Q: The target is a DUF86 domain-containing protein from Rhizobiaceae.

Target sequence: MARDATPALADILEAIELIEKALANKSRDEFQQDQILKLAIQRAIEIISEASKHIPSELLQHAPEIPWRSIRAIGNILRHEYHHIADDVIWDLTQHDLPPLKAAVLTLQKITLNK

Starting binder: SNAGNIPYQFIALGILAEMRESGAIEEIESEEQVEAAARANVEKFNREVGGYTEEQLEAIAEVLIHFVRLAFRRRQ

Structure prediction before any mutation:
């Protein structure tokens, strides 16, 4: 029975959109001063990492520009070593790395729906 | 930089996560060793994955050096 990537792709997209909404009209300084916001964003990135582990490798080859190995790897460090990751790093990830990932996830969703 | 629009933060953070798992962070003995340790691990990553230009590897290294420095300092 073929593995269904639809829930994983949806979870990633939903987490990205949550981050986009939460950071809309926020500055880097506003992010750094809001402890609840920082925790929410880090949890959303952890969800992206965990969900990416459930995408079949055959589907991932359609988005080879995305560092899927790296994305799968970061969940453990976010979960266990949160204090070692600077706020600047998380902010830059949301601003620069998430847009290409979102585009790739949308592409993979189209492929999954078209079979 | 918008060079190739690659996700530098994901890549650098992924290398940091792998350095933690392998014990490479704990092997760093001083602040002066941070840059060399980071660059060695970027080169290791590129040998295993490949496909990055030297310019992209330098950008990954700059981000990773920042992470490794913070990880080293917070160890104390």
């Amino acid at each position: 029975m073929a593995r269904d990537a639809t829930p994983a792709l949806a979870d990633i997209l939903e987490a990205i959109e949550l981050i986009e909404k939460a950071l809309a009209n926020k500055s880097r300084d506003e992010f750094q001063q809001d402890q609840i916001l920082k925790l929410a964003i880090q949890r959303a990135i952890e969800i992206i990492s965990e969900a990416s582990k459930h995408i079949p490798s055959e589907l991932l080859q359609h988005a080879p520009e995305i560092p899927w190995r790296s994305i799968r790897a970061i969940g453990n460090i976010l979960r266990h070593e949160y204090h070692h990751i600077a706020d600047d790093v998380i902010w830059d990830l949301t601003q620069h790395d998430l847009p290409p990932l979102k585009a790739a996830v949308l592409t993979l969703q189209k492929i999954t729906l078209n079979k | 930089s918008n060079a190739g629009n690659i996700p530098y933060q994901f890549i650098a953070l992924g290398i940091l996560a792998e350095m933690r798992e392998s014990g490479a962070i704990e092997e760093i003995e001083s602040e002066e060793q941070v840059e060399a340790a980071a660059r060695a691990n970027v080169e290791k990553f590129n040998r295993e994955v490949g496909g990055y230009t030297e310019e992209q590897l330098e950008a990954i290294a700059e981000v990773l050096i920042h992470f490794v420095r913070l990880a080293f300092r917070r160890r104390q």

A: Every structure here, and every gain, loss or tie, is a computed estimate rather than a measurement.

Q: What happens with I11L and Y52T in the binder?

A: Ile11, in the first helix, rests on target Pro67, which the binder's loop residue Tyr52 only grazes. The variant ranks lower than the start. Leu11 still meets Pro67, but Thr52 has no lasting contact, and binder Phe45 leaves target Arg69. That lost packing may matter, though either change could be responsible.

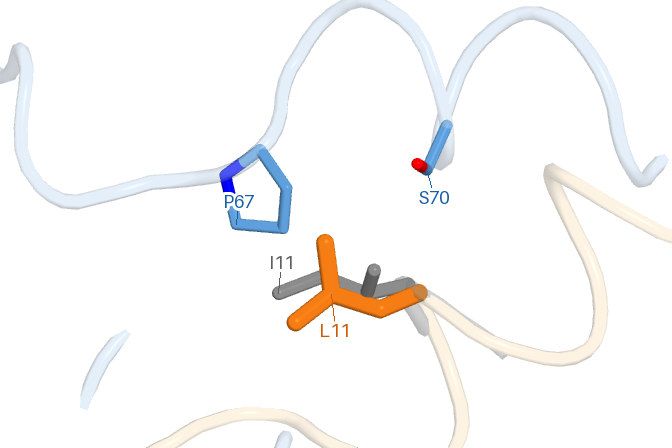
I11L beside target Pro67 and Ser70, with the old side chain gray, the new one orange and target residues blue. Dashes in these pictures mark polar contacts in a single prediction; some don't hold up in repeat predictions, and the text doesn't count them.

Q: And Q9K with E18Q?

A: Binder Gln9 lies against target Asp92, Leu93 and Asp97, with a backbone hydrogen bond to Asp97, while Glu18 forms a salt bridge with target Arg69. The variant is predicted to bind far more weakly. No reliable pose emerges, so the cause is uncertain, although Gln18 lacks the charge that bridge needs.

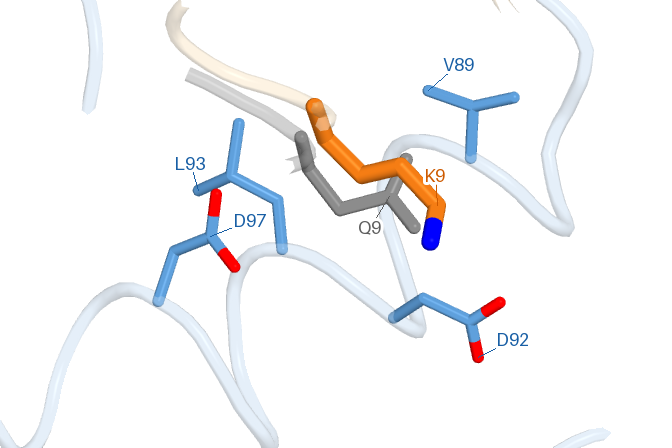
Q9K near target Val89, Asp92, Leu93 and Asp97.

Q: What does F10N do alone?

A: Binder Phe10 nestles among target Ile71, Ile74, Leu93, Leu98 and Leu101, and meets Asp97 through packing and a backbone hydrogen bond. Asparagine is expected to reduce affinity sharply. The binder can no longer be placed with confidence, probably because a small polar amide suits this hydrophobic pocket poorly.

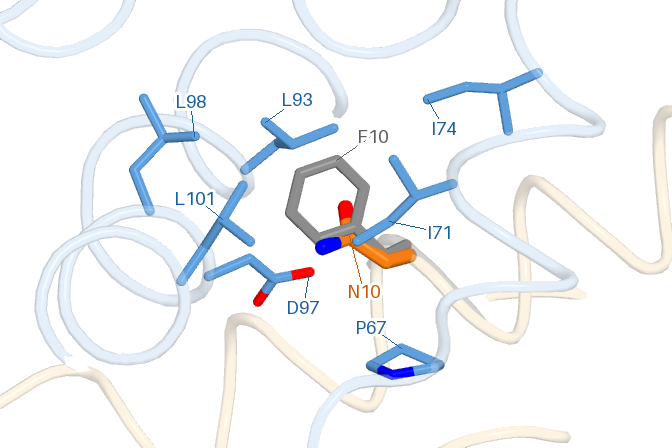
F10N laid onto the earlier pose, among target Ile71, Ile74, Leu93, Leu98 and Leu101.

Q: How about P7A?

A: Pro7, in the loop before the binder's first helix, touches target Pro67 and Asp97. The variant scores below the start. Alanine keeps both partners, so the contacts don't explain the drop; proline's backbone rigidity may contribute.

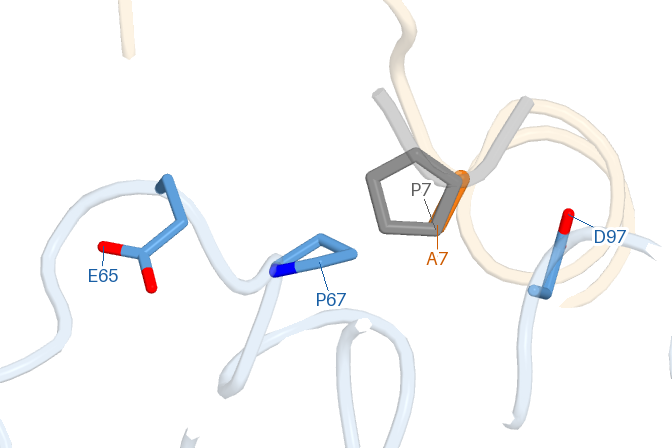
P7A beside target Glu65, Pro67 and Asp97.

Q: What comes of pairing F10Y with R74K?

A: Phe10 fills the pocket, while Arg74, in the binder's third helix, lies against target His83 and His84 and hydrogen-bonds to the His83 backbone. This pair ranks lower. Tyr10 keeps most pocket contacts but misses target Leu101, and Lys74 retains only His84. Either the added hydroxyl or the missing hydrogen bond could be the cost.

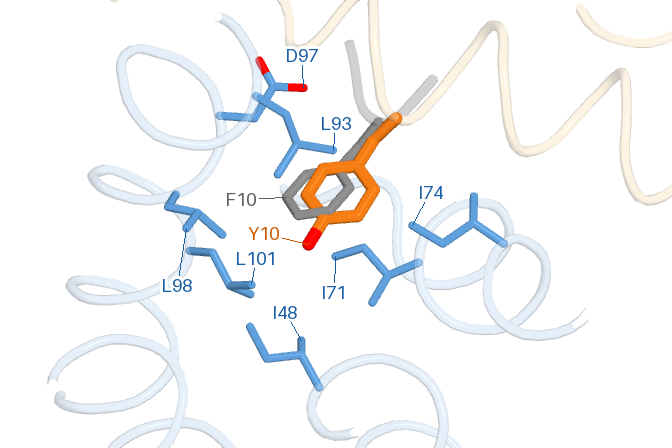
F10Y among target Ile71, Ile74, Leu93, Asp97, Leu98 and Leu101.

Q: How do G14L and L16A fare?

A: In the binder's first helix, Gly14 skims target Ser70, Ala73 and Ile74, and Leu16 leans on target Ile77. Predicted binding is much weaker, with no dependable pose. Leucine may crowd the close approach at position 14, while alanine may be too short to reach Ile77.

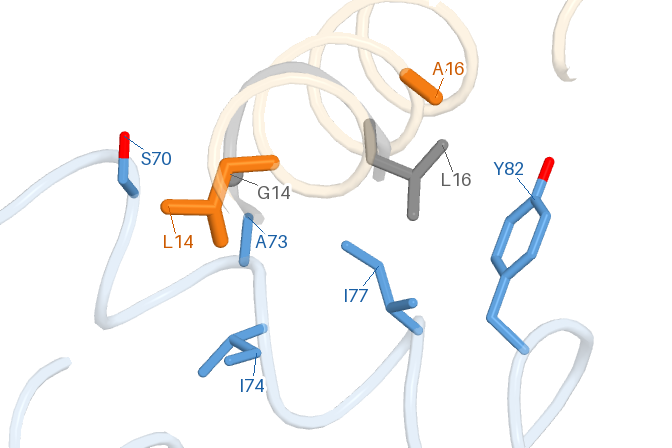
G14L and L16A with target Ser70, Ala73, Ile74, Ile77 and Tyr82.

Q: And L16V with E18W?

A: Leu16 touches target Ile77, and Glu18 pairs with target Arg69. The variant scores far below the start, and its placement is uncertain. Tryptophan trades charge for bulk, and valine is shorter and less suited to helices than leucine, so both are plausible causes.

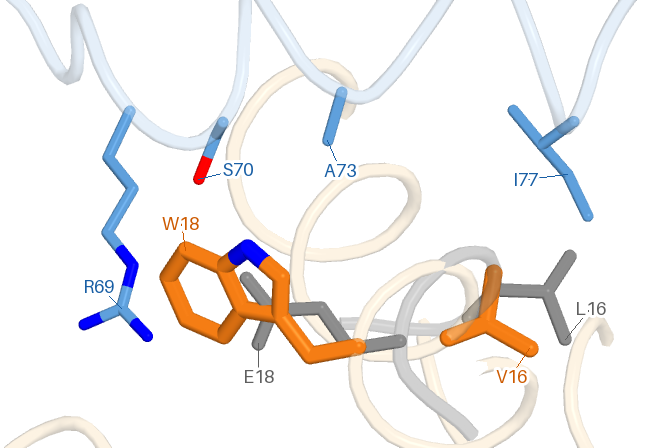
L16V and E18W near target Arg69, Ser70, Ala73 and Ile77.

Q: What about P7L?

A: This replaces the proline lying against target Pro67 and Asp97. It is expected to reduce affinity greatly. There is no trustworthy pose to inspect, but since leucine fares worse than alanine, its bulk may add to the cost of losing the ring.

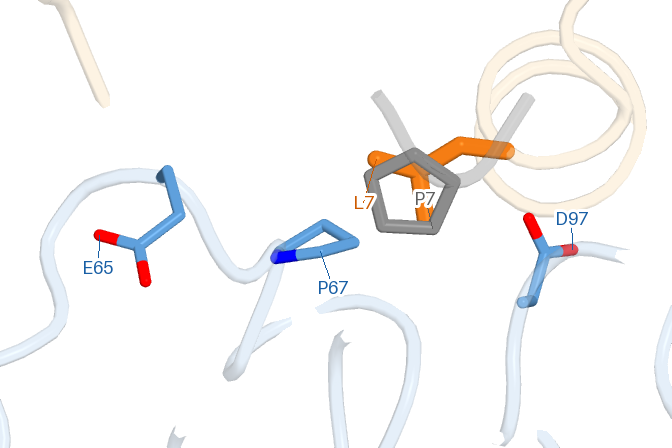
P7L near target Glu65, Pro67 and Asp97.

Q: What does E18Q do by itself?

A: It removes the charge from a salt-bridge partner of target Arg69. The variant is predicted to bind more weakly. Gln18 hardly reaches Arg69, and binder Phe45 loses its packing there too. Because glutamine is similar in size to glutamate, the charge seems to be what counts.

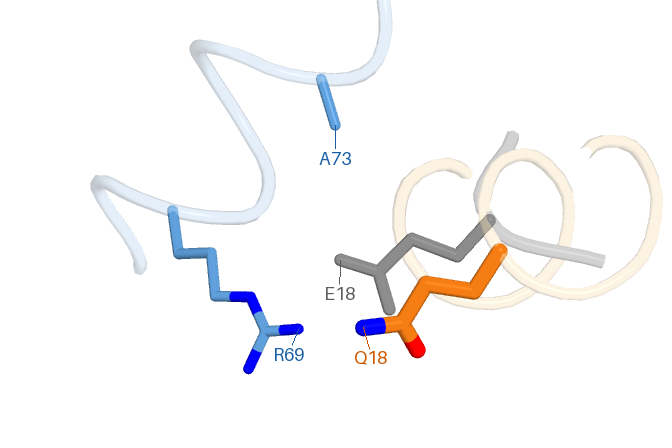
E18Q beside target Arg69 and Ala73.

Q: How does I11W with L13I compare?

A: Binder Ile11 sits on target Pro67, and Leu13 on target Ile74 and Ile85. The pair ranks far lower and yields no convincing pose. The large indole or the altered branching at position 13 may spoil the fit. The start remains the incumbent, the best design so far.

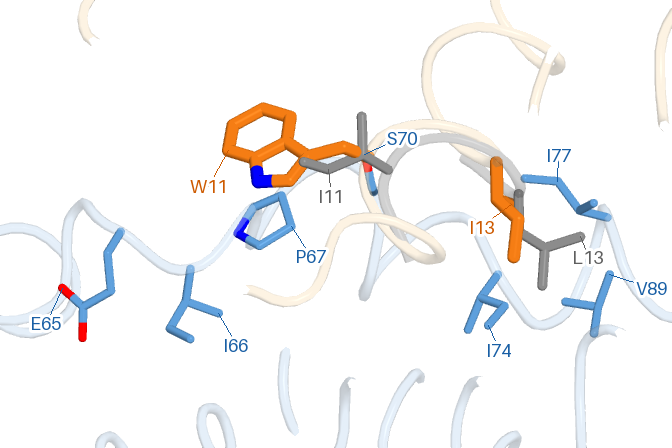
I11W and L13I with target Pro67, Ser70, Ile74, Ile77 and Val89.

Q: And Q9H?

A: Gln9 meets target Asp92, Leu93 and Asp97. Histidine is predicted to bind more tightly, and this variant becomes the incumbent. His9 keeps those partners and the backbone hydrogen bond, adding packing against target His96 and another hydrogen bond to Asp97. Its flat, polar ring appears well suited to this partly charged edge of the pocket.

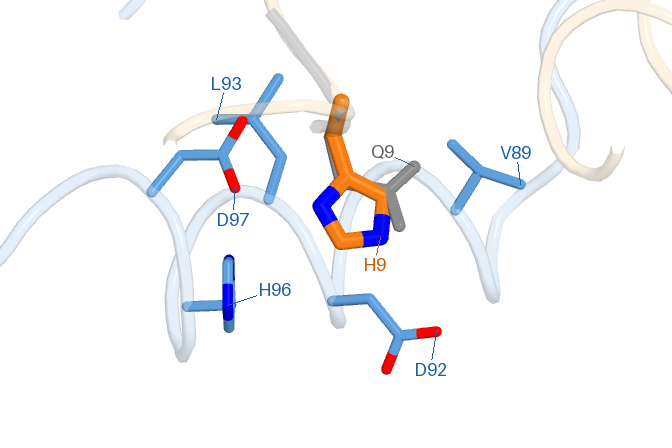
Q9H among target Val89, Asp92, Leu93, His96 and Asp97.

Q: With His9 in place, what do Y8T and G14M do?

A: Binder Tyr8 rests on target His96, and Gly14 lies close to target Ser70, Ala73 and Ile74. The variant scores far below the incumbent. Thr8 makes a backbone hydrogen bond to target Asp97, and Met14 reaches target Arg69 and Ser70. However, binder Phe10, Leu16 and Ala17 lose target Leu101, Ile77 and Ala73, respectively. Methionine may wedge the helix away, although its effect is not isolated.

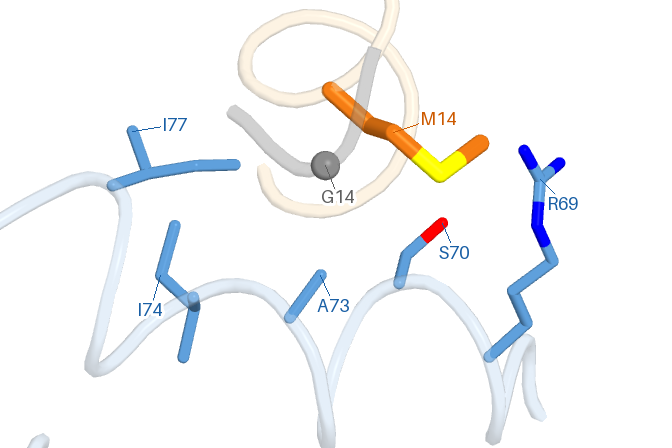
G14M facing target Arg69, Ser70, Ala73, Ile74 and Ile77.

Q: What about I6H plus I11Y?

A: The binder's loop residue Ile6 brushes target His96 and Asp97, and Ile11 contacts target Pro67. A large fall in affinity is expected. His6 has no stable partner and Tyr11 still meets Pro67, which leaves the size of the fall unexplained.

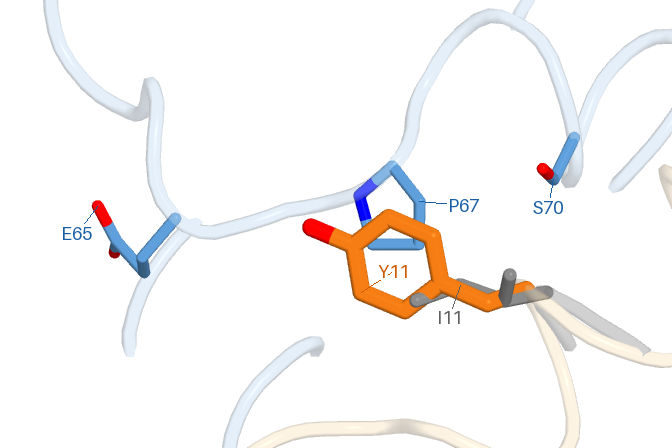
I11Y beside target Glu65, Pro67 and Ser70.

Q: And Y8K with I25L?

A: Tyr8 touches target His96, while Ile25, in a binder loop, has no consistent target contact. The variant ranks higher, so both changes carry forward. Lys8 only grazes target Asp97, and Leu25 stays out of steady contact. Elsewhere, binder Arg20 gains packing on target Ile77 and His80, and binder Arg75 forms a salt bridge with target Glu81. The benefit may be indirect, and neither change can be credited alone.

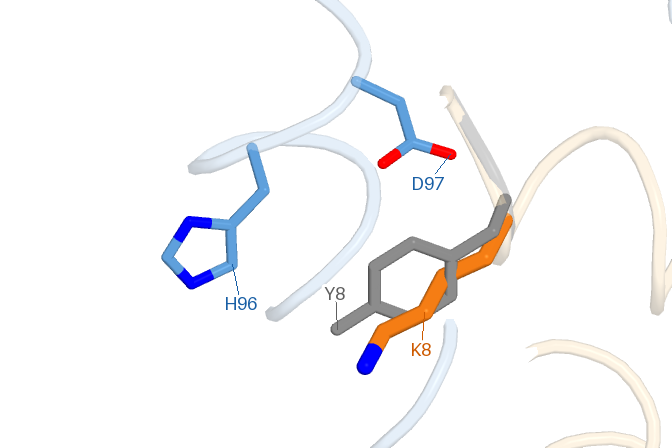
Y8K near target His96 and Asp97.

Q: How does F10Y fare alongside R20N?

A: Phe10 occupies the pocket, and Arg20, further along the same helix, lies on target Ile77 and His80 and pairs with Glu81. The variant is predicted to bind more weakly than the incumbent. Tyr10 keeps every pocket contact here, whereas Asn20 touches only target Tyr82. Losing arginine's reach and charge is a likely cost, but the tyrosine may contribute too.

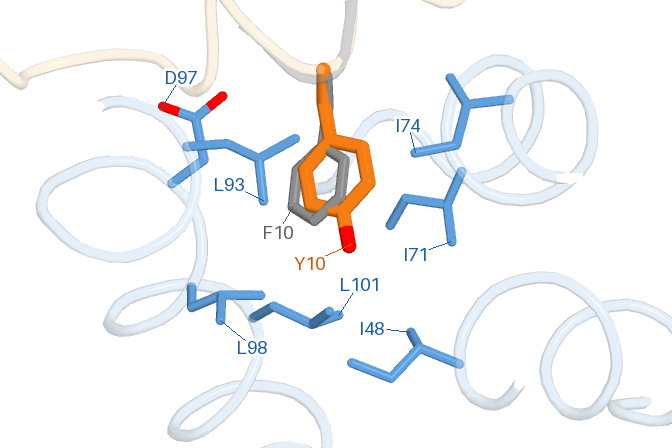
F10Y surrounded by target Ile48, Ile71, Ile74, Leu93, Leu98 and Leu101.

Q: What do F67L and L70Y do?

A: In the incumbent's third helix, Phe67 contacts target Ile85 and Val89, while Leu70 has no persistent partner. Together the changes are expected to enhance affinity, and both are kept. Leu67 holds on to Val89, and Tyr70 spreads across target His84, Ile85 and Ala86. Binder Glu21 gains a hydrogen bond to target Asn76, and binder His66 packs against and hydrogen-bonds to target Asp88. Moving the aromatic bulk along the helix may let it sit better.

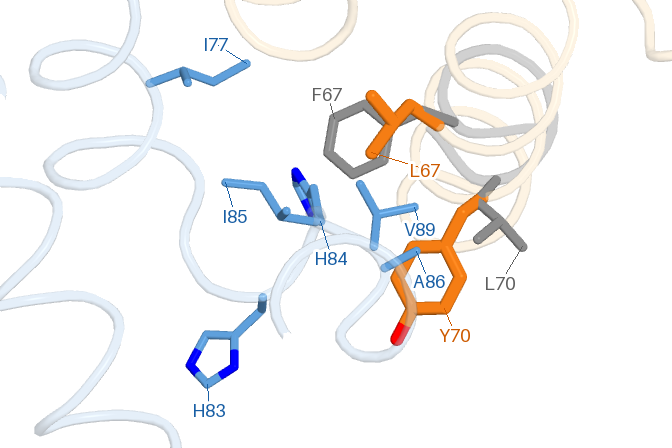
F67L and L70Y with target His84, Ile85, Ala86 and Val89.

Q: How about P7N with E48Q?

A: Pro7 touches target Pro67 and Asp97, while Glu48, in the binder's second helix, packs against target Arg69 and forms a salt bridge with it. The variant ranks about level, so the incumbent stays. Asn7 retains Pro67, and Gln48 still lies on Arg69, now with a hydrogen bond. Binder Phe45 loses Arg69, and binder Arg75 loses target Glu81. The new hydrogen bond may partly replace the bridge, and asparagine may suit the loop better than alanine or leucine.

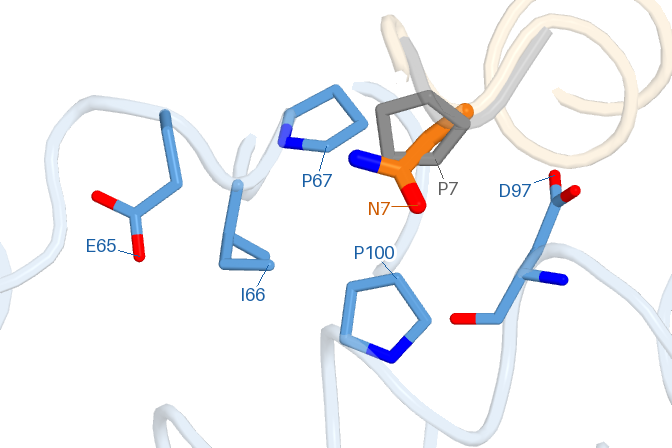
P7N near target Glu65, Ile66, Pro67, Asp97 and Pro100.

Q: And F10L with E21G?

A: Phe10 sits in the pocket, and Glu21 hydrogen-bonds to target Asn76. Predicted affinity is about unchanged, and neither change is kept. Leu10 retains target Ile71, Leu93 and Asp97, including the backbone hydrogen bond. Gly21 loses Asn76, and the bridge from binder Arg75 to target Glu81 disappears. A smaller hydrophobic side chain seems adequate for the pocket in this setting.

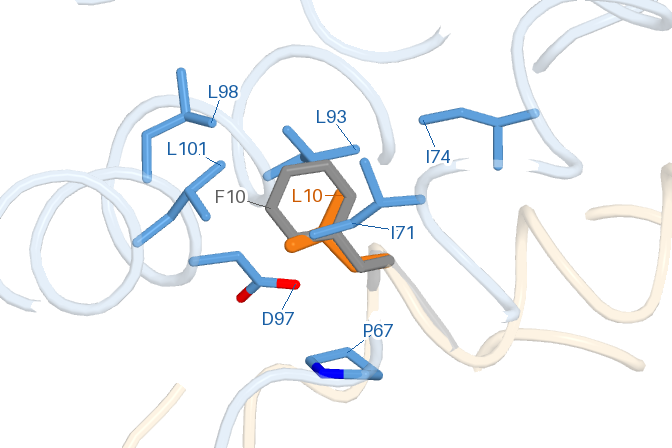
F10L among target Ile71, Ile74, Leu93, Asp97, Leu98 and Leu101.

Q: Which design is best overall?

A: The incumbent carrying Y8K, Q9H, I25L, F67L and L70Y is predicted to bind far more tightly than the start, with a confidently modelled interface.

Its sequence: SNAGNIPKHFIALGILAEMRESGALEEIESEEQVEAAARANVEKFNREVGGYTEEQLEAIAEVLIHLVRYAFRRRQ

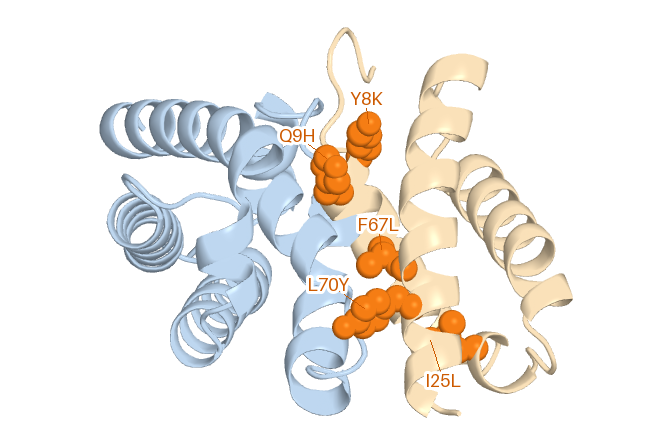
The whole final complex, with the target pale blue, the binder pale orange and side chains that differ from the start as orange spheres.

Q: What does this target want from a binder?

A: The predictions favor a first helix with a hydrophobic anchor at position 10, phenylalanine or perhaps leucine, and histidine at 9 against target His96 and Asp97. Binder Ile11, Leu13, Leu16 and Ala17 extend the nonpolar face, with proline preferred over alanine or leucine at 7. Charge pairing is favored between binder Glu18 and target Arg69, and probably between binder Arg20 and target Glu81. On the third helix, Leu67 with Tyr70 covers target His84 to Ala86 and Val89, while binder Arg74 reaches the backbone of target His83.

The predictions argue against a small polar residue at binder position 10 and against neutralizing 18. Bulk at 11 or 14 and shorter side chains at 16 also look best avoided, although that evidence comes only from paired changes.